Engineer: How does a binder grip a site that mixes small polar side chains and backbone groups with a few hydrophobic and charged residues? The target is a YtkA-like domain-containing protein from Bacillales.

Target sequence: MLTLQLLQGQQNKQLFHFWGGTPEKTEQLFTKQVKVIGTSKGNGKTVTAFESSISVPNEEIVKPPHHYAESVGYLILPSKGIWKLDVYIEDKLFGSIIVDVQEK

Starting nanobody: QVQLVESGGGLVQAGGSLRLSCAASESNFNIVEMGWFRQAPGPEREFVATIHVSNGRTYYRNSVKGRFTISRDNAKNTVYLQMNNMKPEDTAVYYCAALVYPLGGPINRYYYWGQGTQVTVSS

This is the structural model for those sequences.
């Protein structure tokens, strides 16, 4: 689950949830590395915005772990504006989202 | 750093039992969870069981539920995998894993791995 508000330069705590289509495919994500590459629409600059491991979710927030996997860490983008976030799992593109980074 | 030392692997007849141990030693890290993964020839490393350190909740792959039990010694950073009613398909190298993050540092998570211990189930 992504937070709805991102502030430039701030260590934004981010929790990602991943669903693999089946419990078995979701379990195959455990221990793999997530890397989020941000690309600024304004100037094309790319950064590694987030890097962390995928694990069994904290059951306090989610259903049984074989349905979802989680990755927790700080997501950091250096400047305000529109960024494309490309989410990679072990160097394979998993998905992309567009975020609007706010001024601190 | 985090070091994980596994023990308890070996040869067992189908239907038999083995108990794996993994002792963790760490400095300057928080351990979030510990668990066991296994690798047979060919397939990727496969999730077996985990235990969350703070609340003791456990999770198992479906194929081992009711046969395997993960537990943790409260007095130390040691986890165990009790494997009962073992089957030939349980044959694999079993790896202990710990999910950690640095004390005082970012909450981003890292896995540390043991050396692996061979478990062989003969029919």

Analyst: Polar groups need hydrogen-bond partners to replace water, and hydrophobic ones need cover. The nanobody sets its CDR3 loop against the target strand around Ser53, while CDR2 and framework aromatics meet target Phe30, Thr31 and Val56. Every structure and effect on binding here is computed, not measured. Numbering is sequential, following no antibody scheme, and each variant changes the template, the best nanobody so far.

Engineer: What comes of histidine in place of Arg57, isoleucine in place of Arg109 and histidine in place of Tyr111?

Analyst: Computed binding falls sharply. In the template, Arg57 meets target Glu59, Arg109 hydrogen-bonds through its backbone to target Ser52 and Ser53, and Tyr111 covers target Thr31, Ser53 and Ser55. The variant cannot be placed reliably, so its contacts are unknown.

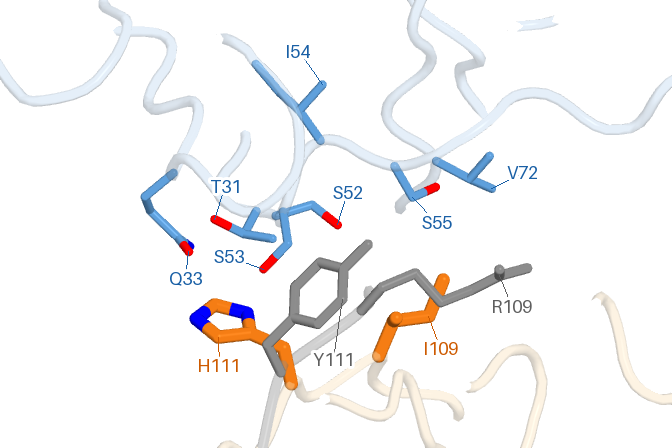
Histidine in place of Tyr111 and isoleucine in place of Arg109, overlaid on the template pose near target Ser53, with old side chains gray, new ones orange and target residues blue. The close-ups each come from a single predicted structure, whose polar contacts are dashed; a bond that most other predictions lack is treated as absent in the text.

Engineer: And tyrosine in place of Arg109, with phenylalanine in place of Tyr111?

Analyst: A large predicted loss, with no dependable pose. A ring replaces the flexible chain that lies against target Val72, and binder position 111 loses its hydroxyl. Either could matter.

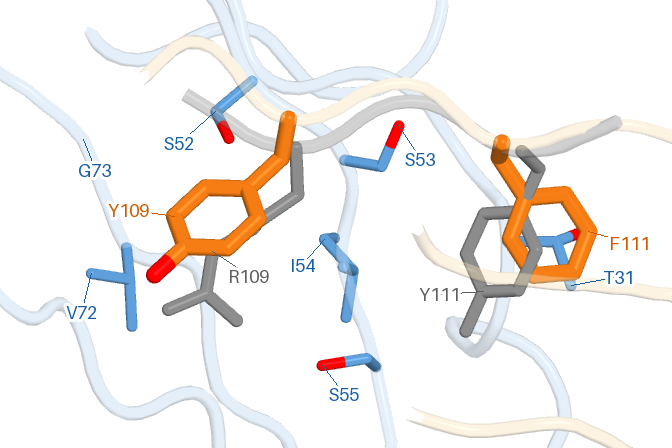
Tyrosine in place of Arg109 and phenylalanine in place of Tyr111, overlaid near target Thr31 and Val72.

Engineer: Leucine in place of both Asn108 and Arg109?

Analyst: The calculation strongly disfavors it. The pose is uncertain, but leucine's side chain cannot reproduce Asn108's hydrogen bonds to the backbone of target Glu51 and Tyr74.

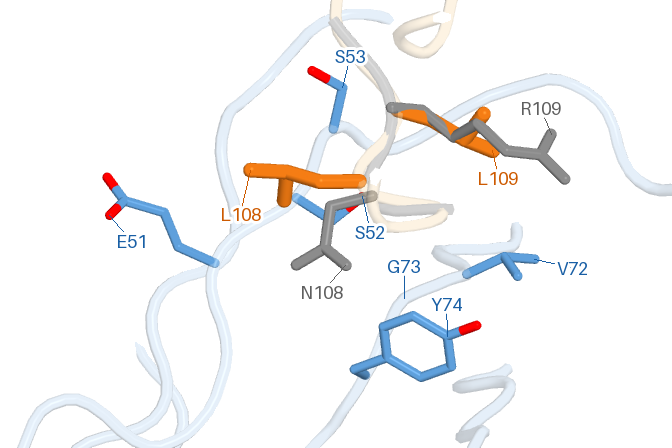
Leucine in place of Asn108 and Arg109, overlaid near target Glu51 and Tyr74.

Engineer: Lysine in place of Arg57, arginine in place of Pro106 and histidine in place of Tyr111?

Analyst: This scores below the template. Lys57 loses the packing against target Glu59, and Arg106 only grazes target Tyr74, where proline rests. His111 gains a hydrogen bond to target Ser53 but leaves Ser55, and binder Arg109 loses one bond to that Ser53. The losses may outweigh the gains.

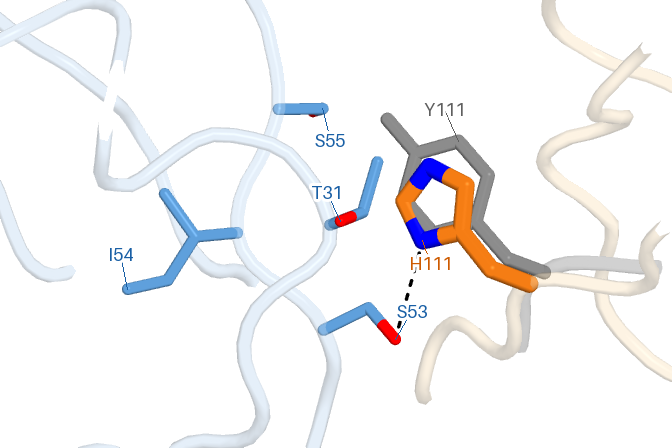
Histidine in place of Tyr111, beside target Thr31, Ser53 and Ser55.

Engineer: What about leucine in place of both Pro106 and Arg109?

Analyst: Computed binding goes far down, and no trustworthy pose emerges. CDR3 loses a rigid residue beside target Tyr74 and a charged one beside target Val72, with effects that cannot be separated.

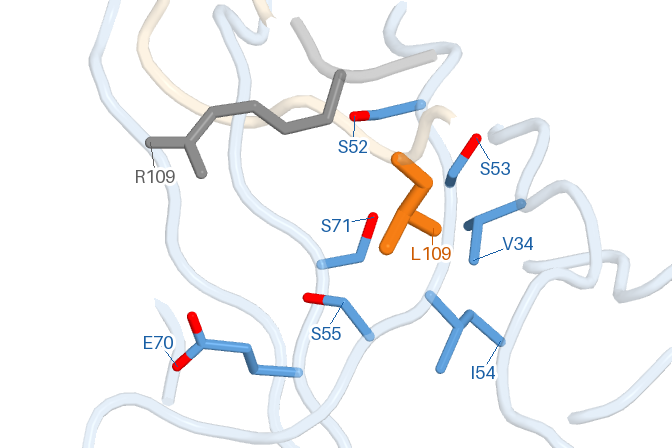
Leucine in place of Arg109, overlaid near target Ser52 and Ser53.

Engineer: Serine in place of Arg109, with isoleucine in place of Tyr110?

Analyst: That is predicted to be very harmful. Tyr110 only brushes target Ser53, and serine retains the backbone groups Arg109 bonds through. Altered loop shape is one possibility, but there is no reliable structure to check.

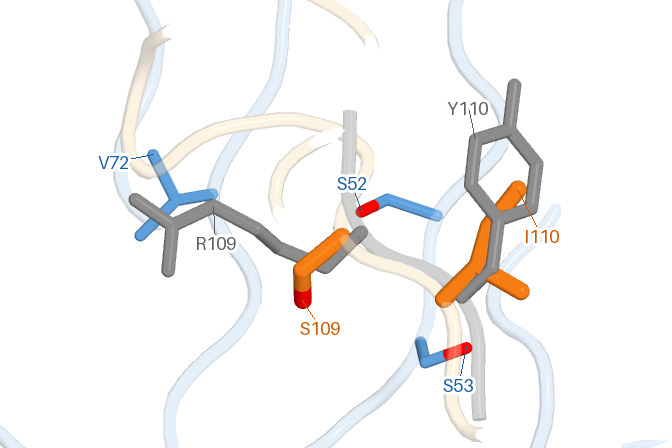
Serine in place of Arg109 and isoleucine in place of Tyr110, overlaid near target Ser52, Ser53 and Val72.

Engineer: Glutamine in place of Thr50 and proline in place of Ile107?

Analyst: The pair is predicted to be harmless, without a gain, so the template stays. Gln50 still meets target Val56, and Pro107 preserves the packing against target Lys13, Gly73 and Tyr74.

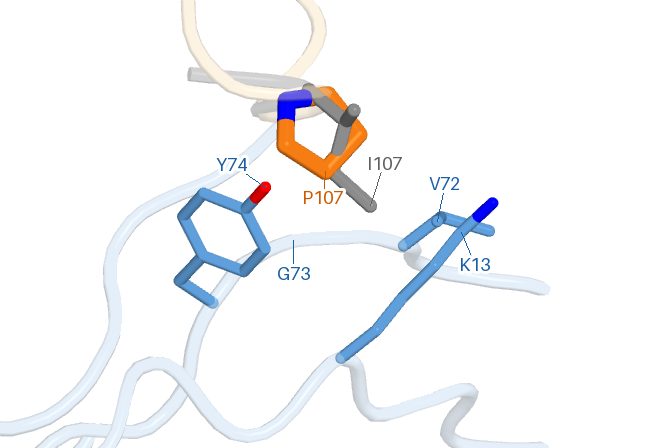
Proline in place of Ile107, beside target Lys13, Gly73 and Tyr74.

Engineer: How about glutamine in place of Tyr59 and threonine in place of Ile107?

Analyst: Computed binding is about level, and neither is kept. Gln59 holds on to target Val56, while Thr107 makes only glancing contacts. A new salt bridge from binder Arg61 to target Glu27 may compensate.

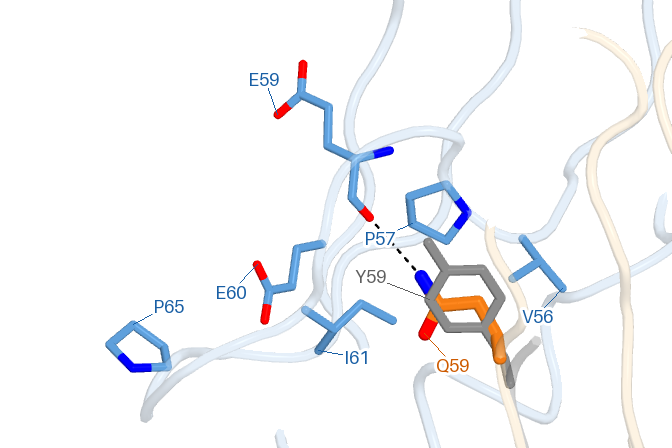
Glutamine in place of Tyr59, beside target Val56, Ile61 and Pro65.

Engineer: Aspartate in place of Tyr59, alanine in place of Leu99 and lysine in place of Arg109?

Analyst: The variant scores far below the template and has no settled pose. Keeping the charge at binder position 109 is not enough here. Trading the ring on target Val56 and Pro65 for a carboxylate could be costly, as could shortening Leu99.

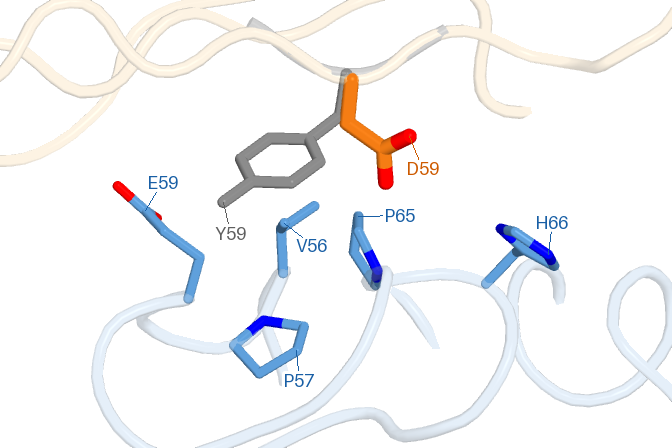
Aspartate in place of Tyr59, overlaid near target Val56 and Pro65.

Engineer: Phenylalanine in place of Tyr59, with leucine in place of Arg109?

Analyst: A large predicted loss. Position 59 sheds only a hydroxyl, and every variant without a credible pose, this one included, replaces Arg109. That suggests a sensitive position, although it never changes alone.

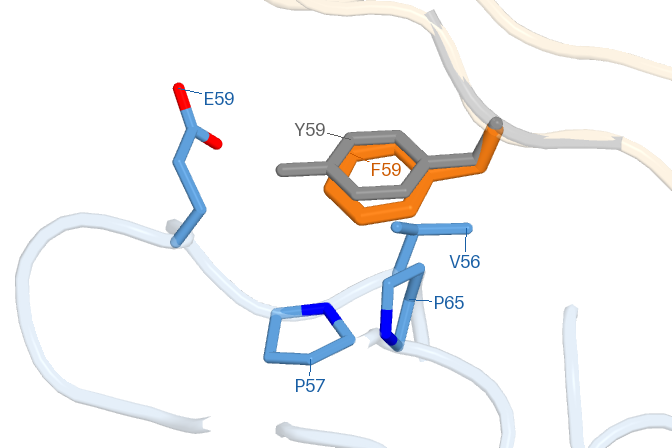
Phenylalanine in place of Tyr59, overlaid near target Val56 and Pro65.

Engineer: Glutamine in place of Glu33 and tyrosine in place of Arg57?

Analyst: Computed binding goes up, and this becomes the template. In CDR1, Glu33 hardly reaches the target, whereas Gln33 hydrogen-bonds to the backbone of target Val56, plausibly because an amide can donate where a carboxylate cannot. Tyr57 only skims that valine, but binder Tyr59 now bonds to target Glu27 and lies against Phe30. The changes share the credit.

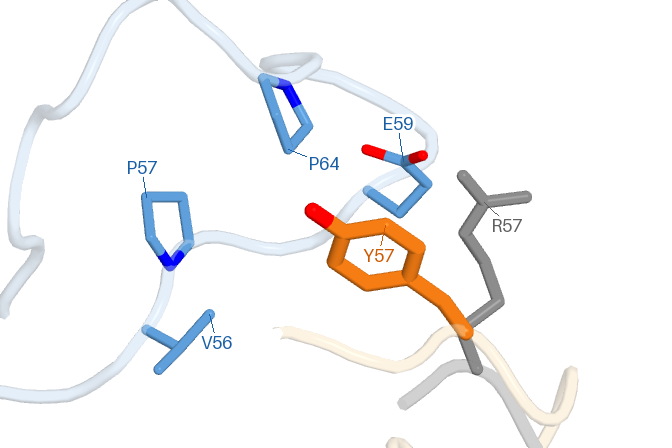
Tyrosine in place of Arg57, near target Val56 and Glu59.

Engineer: Serine in place of both Thr50 and Tyr57?

Analyst: The calculation is roughly indifferent, so the template stands. Both positions withdraw from target Val56, suggesting that neither contact contributes much.

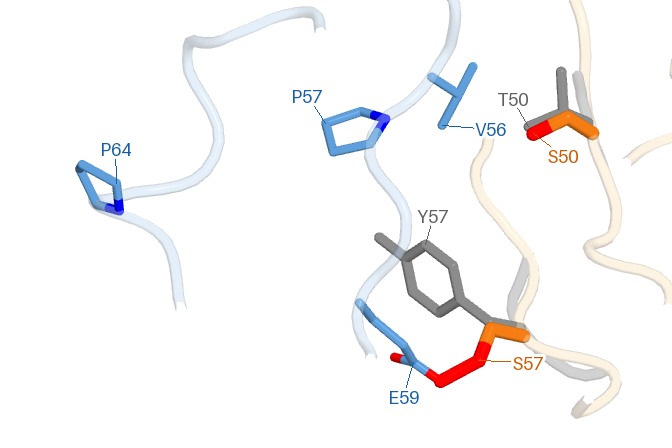
Serine in place of Tyr57 and Thr50, near target Val56 and Pro57.

Engineer: Glutamine in place of Thr50, alanine in place of Leu99 and aspartate in place of Ile107?

Analyst: Together they are predicted to be harmful. Gln50 keeps target Val56, but Ala99 loses target Ser55. Asp107 forms a salt bridge with target Lys13 while leaving Gly73, and the bridge may not repay the lost packing and the cost of dehydrating a charge.

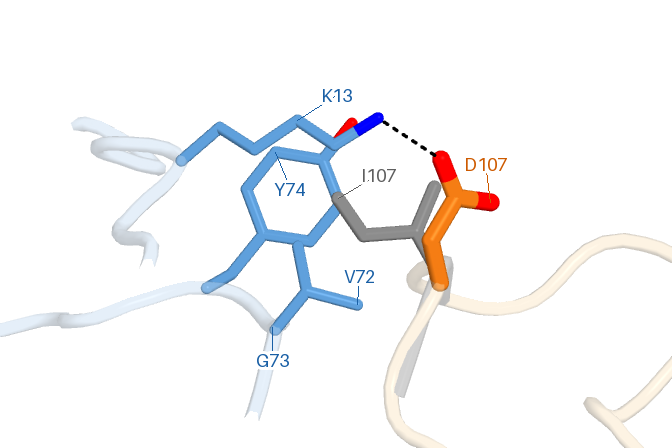
Aspartate in place of Ile107, beside target Lys13 and Tyr74.

Engineer: And tyrosine in place of Asn108, with histidine in place of Tyr111?

Analyst: Computed binding goes down. Tyr108 leans on target Glu51 but lacks asparagine's bonds to the target backbone, a likely cost. His111 bonds to target Ser53, where tyrosine offers packing, without rescuing the variant.

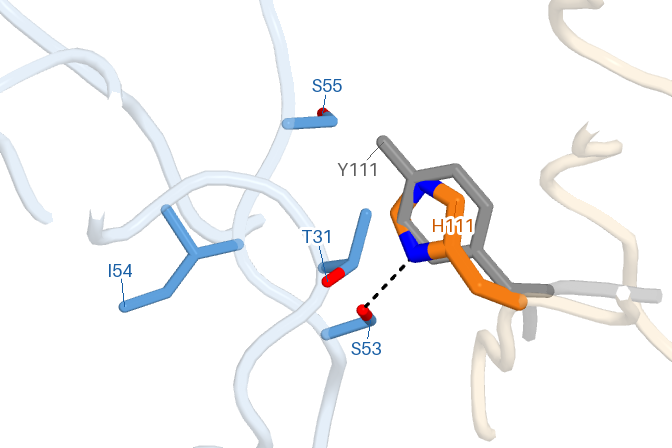
Histidine in place of Tyr111, beside target Thr31 and Ser53.

Engineer: Leucine in place of Pro102 and lysine in place of Tyr110?

Analyst: This scores about even with the template and is not adopted. Before and after, binder position 102 has no lasting target contact and 110 only grazes target Ser53. Gains and losses elsewhere may cancel.

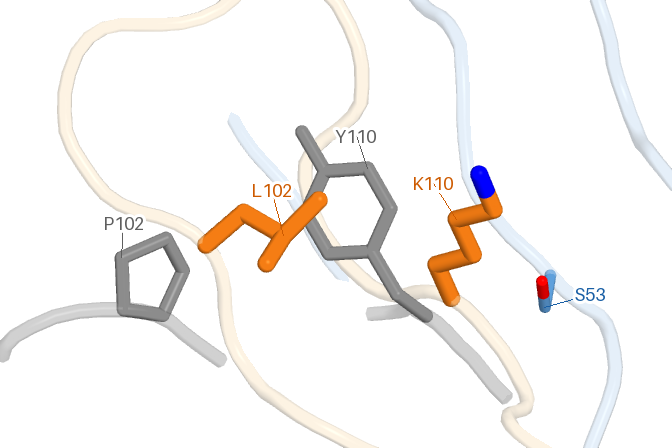
Lysine in place of Tyr110 and leucine in place of Pro102, with target Ser53.

Engineer: Threonine in place of Leu103, again with lysine in place of Tyr110?

Analyst: A predicted gain, and both carry forward. The contacts do not explain it: binder position 103 stays off the target, and Lys110 is as marginal as the tyrosine.

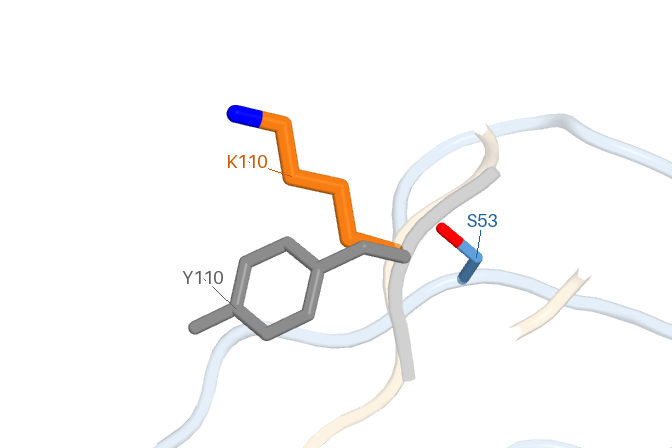
Lysine in place of Tyr110, near target Ser53.

Engineer: Isoleucine in place of Met34, leucine in place of Pro102 and glutamate in place of Arg109?

Analyst: The calculation favors this, making it the template. Glu109 leaves target Val72 but keeps the backbone bonds to target Ser52 and Ser53, so arginine is dispensable in this setting. Ile34 and Leu102 make no steady contact. Binder Ser54 and Asn55 gain bonds to target Asn58, while Ile107 shifts toward target Glu51. No single change can be credited.

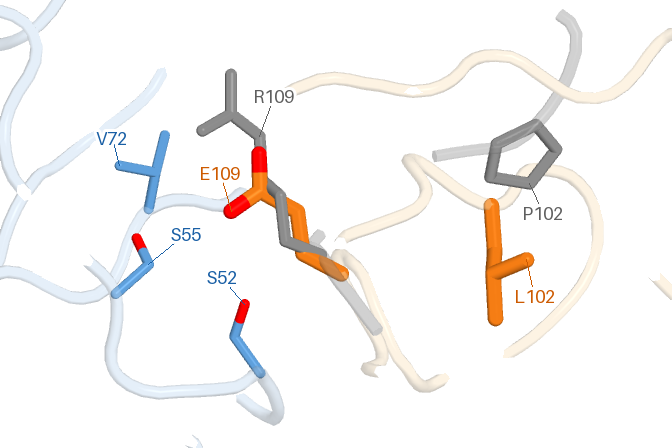
Glutamate in place of Arg109 and leucine in place of Pro102, with target Ser52, Ser55 and Val72.

Engineer: Glutamine in place of Tyr59 and methionine in place of Leu99?

Analyst: Computed binding drops steeply. Met99 reaches target Ser55, but Gln59 retains only target Val56, losing Glu27 and Phe30, and the CDR2 bonds to target Asn58 vanish. Glutamine may be tolerated earlier because the starting tyrosine lacks those extra contacts, though methionine could also be responsible.

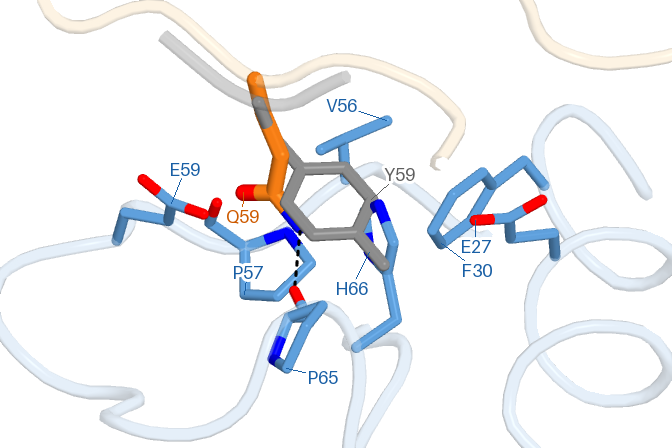
Glutamine in place of Tyr59, near target Glu27, Phe30 and Val56.

Engineer: Which design comes out best?

Analyst: The one carrying Gln33, Ile34, Tyr57, Leu102, Thr103, Glu109 and Lys110. Its predicted binding is far above the start, and its interface is confidently modelled.

Final sequence: QVQLVESGGGLVQAGGSLRLSCAASESNFNIVQIGWFRQAPGPEREFVATIHVSNGYTYYRNSVKGRFTISRDNAKNTVYLQMNNMKPEDTAVYYCAALVYLTGGPINEKYYWGQGTQVTVSS

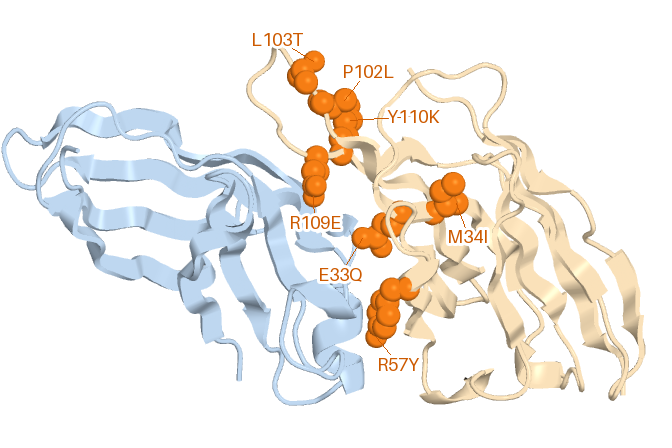
The final complex, with the target pale blue, the binder pale orange and changed side chains as orange spheres.

Engineer: So what does this target want from a binder?

Analyst: The predictions favor hydrogen bonds to its backbone, flanked by aromatic packing. Binder Asn108 supplies a small amide for the backbone of target Glu51 and Tyr74, while the backbone at binder 109 pairs with target Ser53. Polar side chains at binder 33, 52, 54 and 55 engage the target loop from Val56 to Asn58. Binder Tyr59 offers both ring and hydroxyl around target Glu27, Phe30 and Val56, and Tyr111 covers target Thr31 and Ser53. Framework Phe37, Phe47 and Trp113 complete the packing, though no variant tests them.

Binder positions 50 and 57 look tolerant, as does 107 toward proline or threonine. The predictions argue against bulky replacements for Asn108, histidine at 111, shortening Leu99 and removing a fully engaged Tyr59. At 109, hydrophobic residues, serine and lysine appear only in heavy predicted losses, while arginine and glutamate each suit their own setting. All these preferences are inferred from combined changes, so they may shift with the surrounding loops.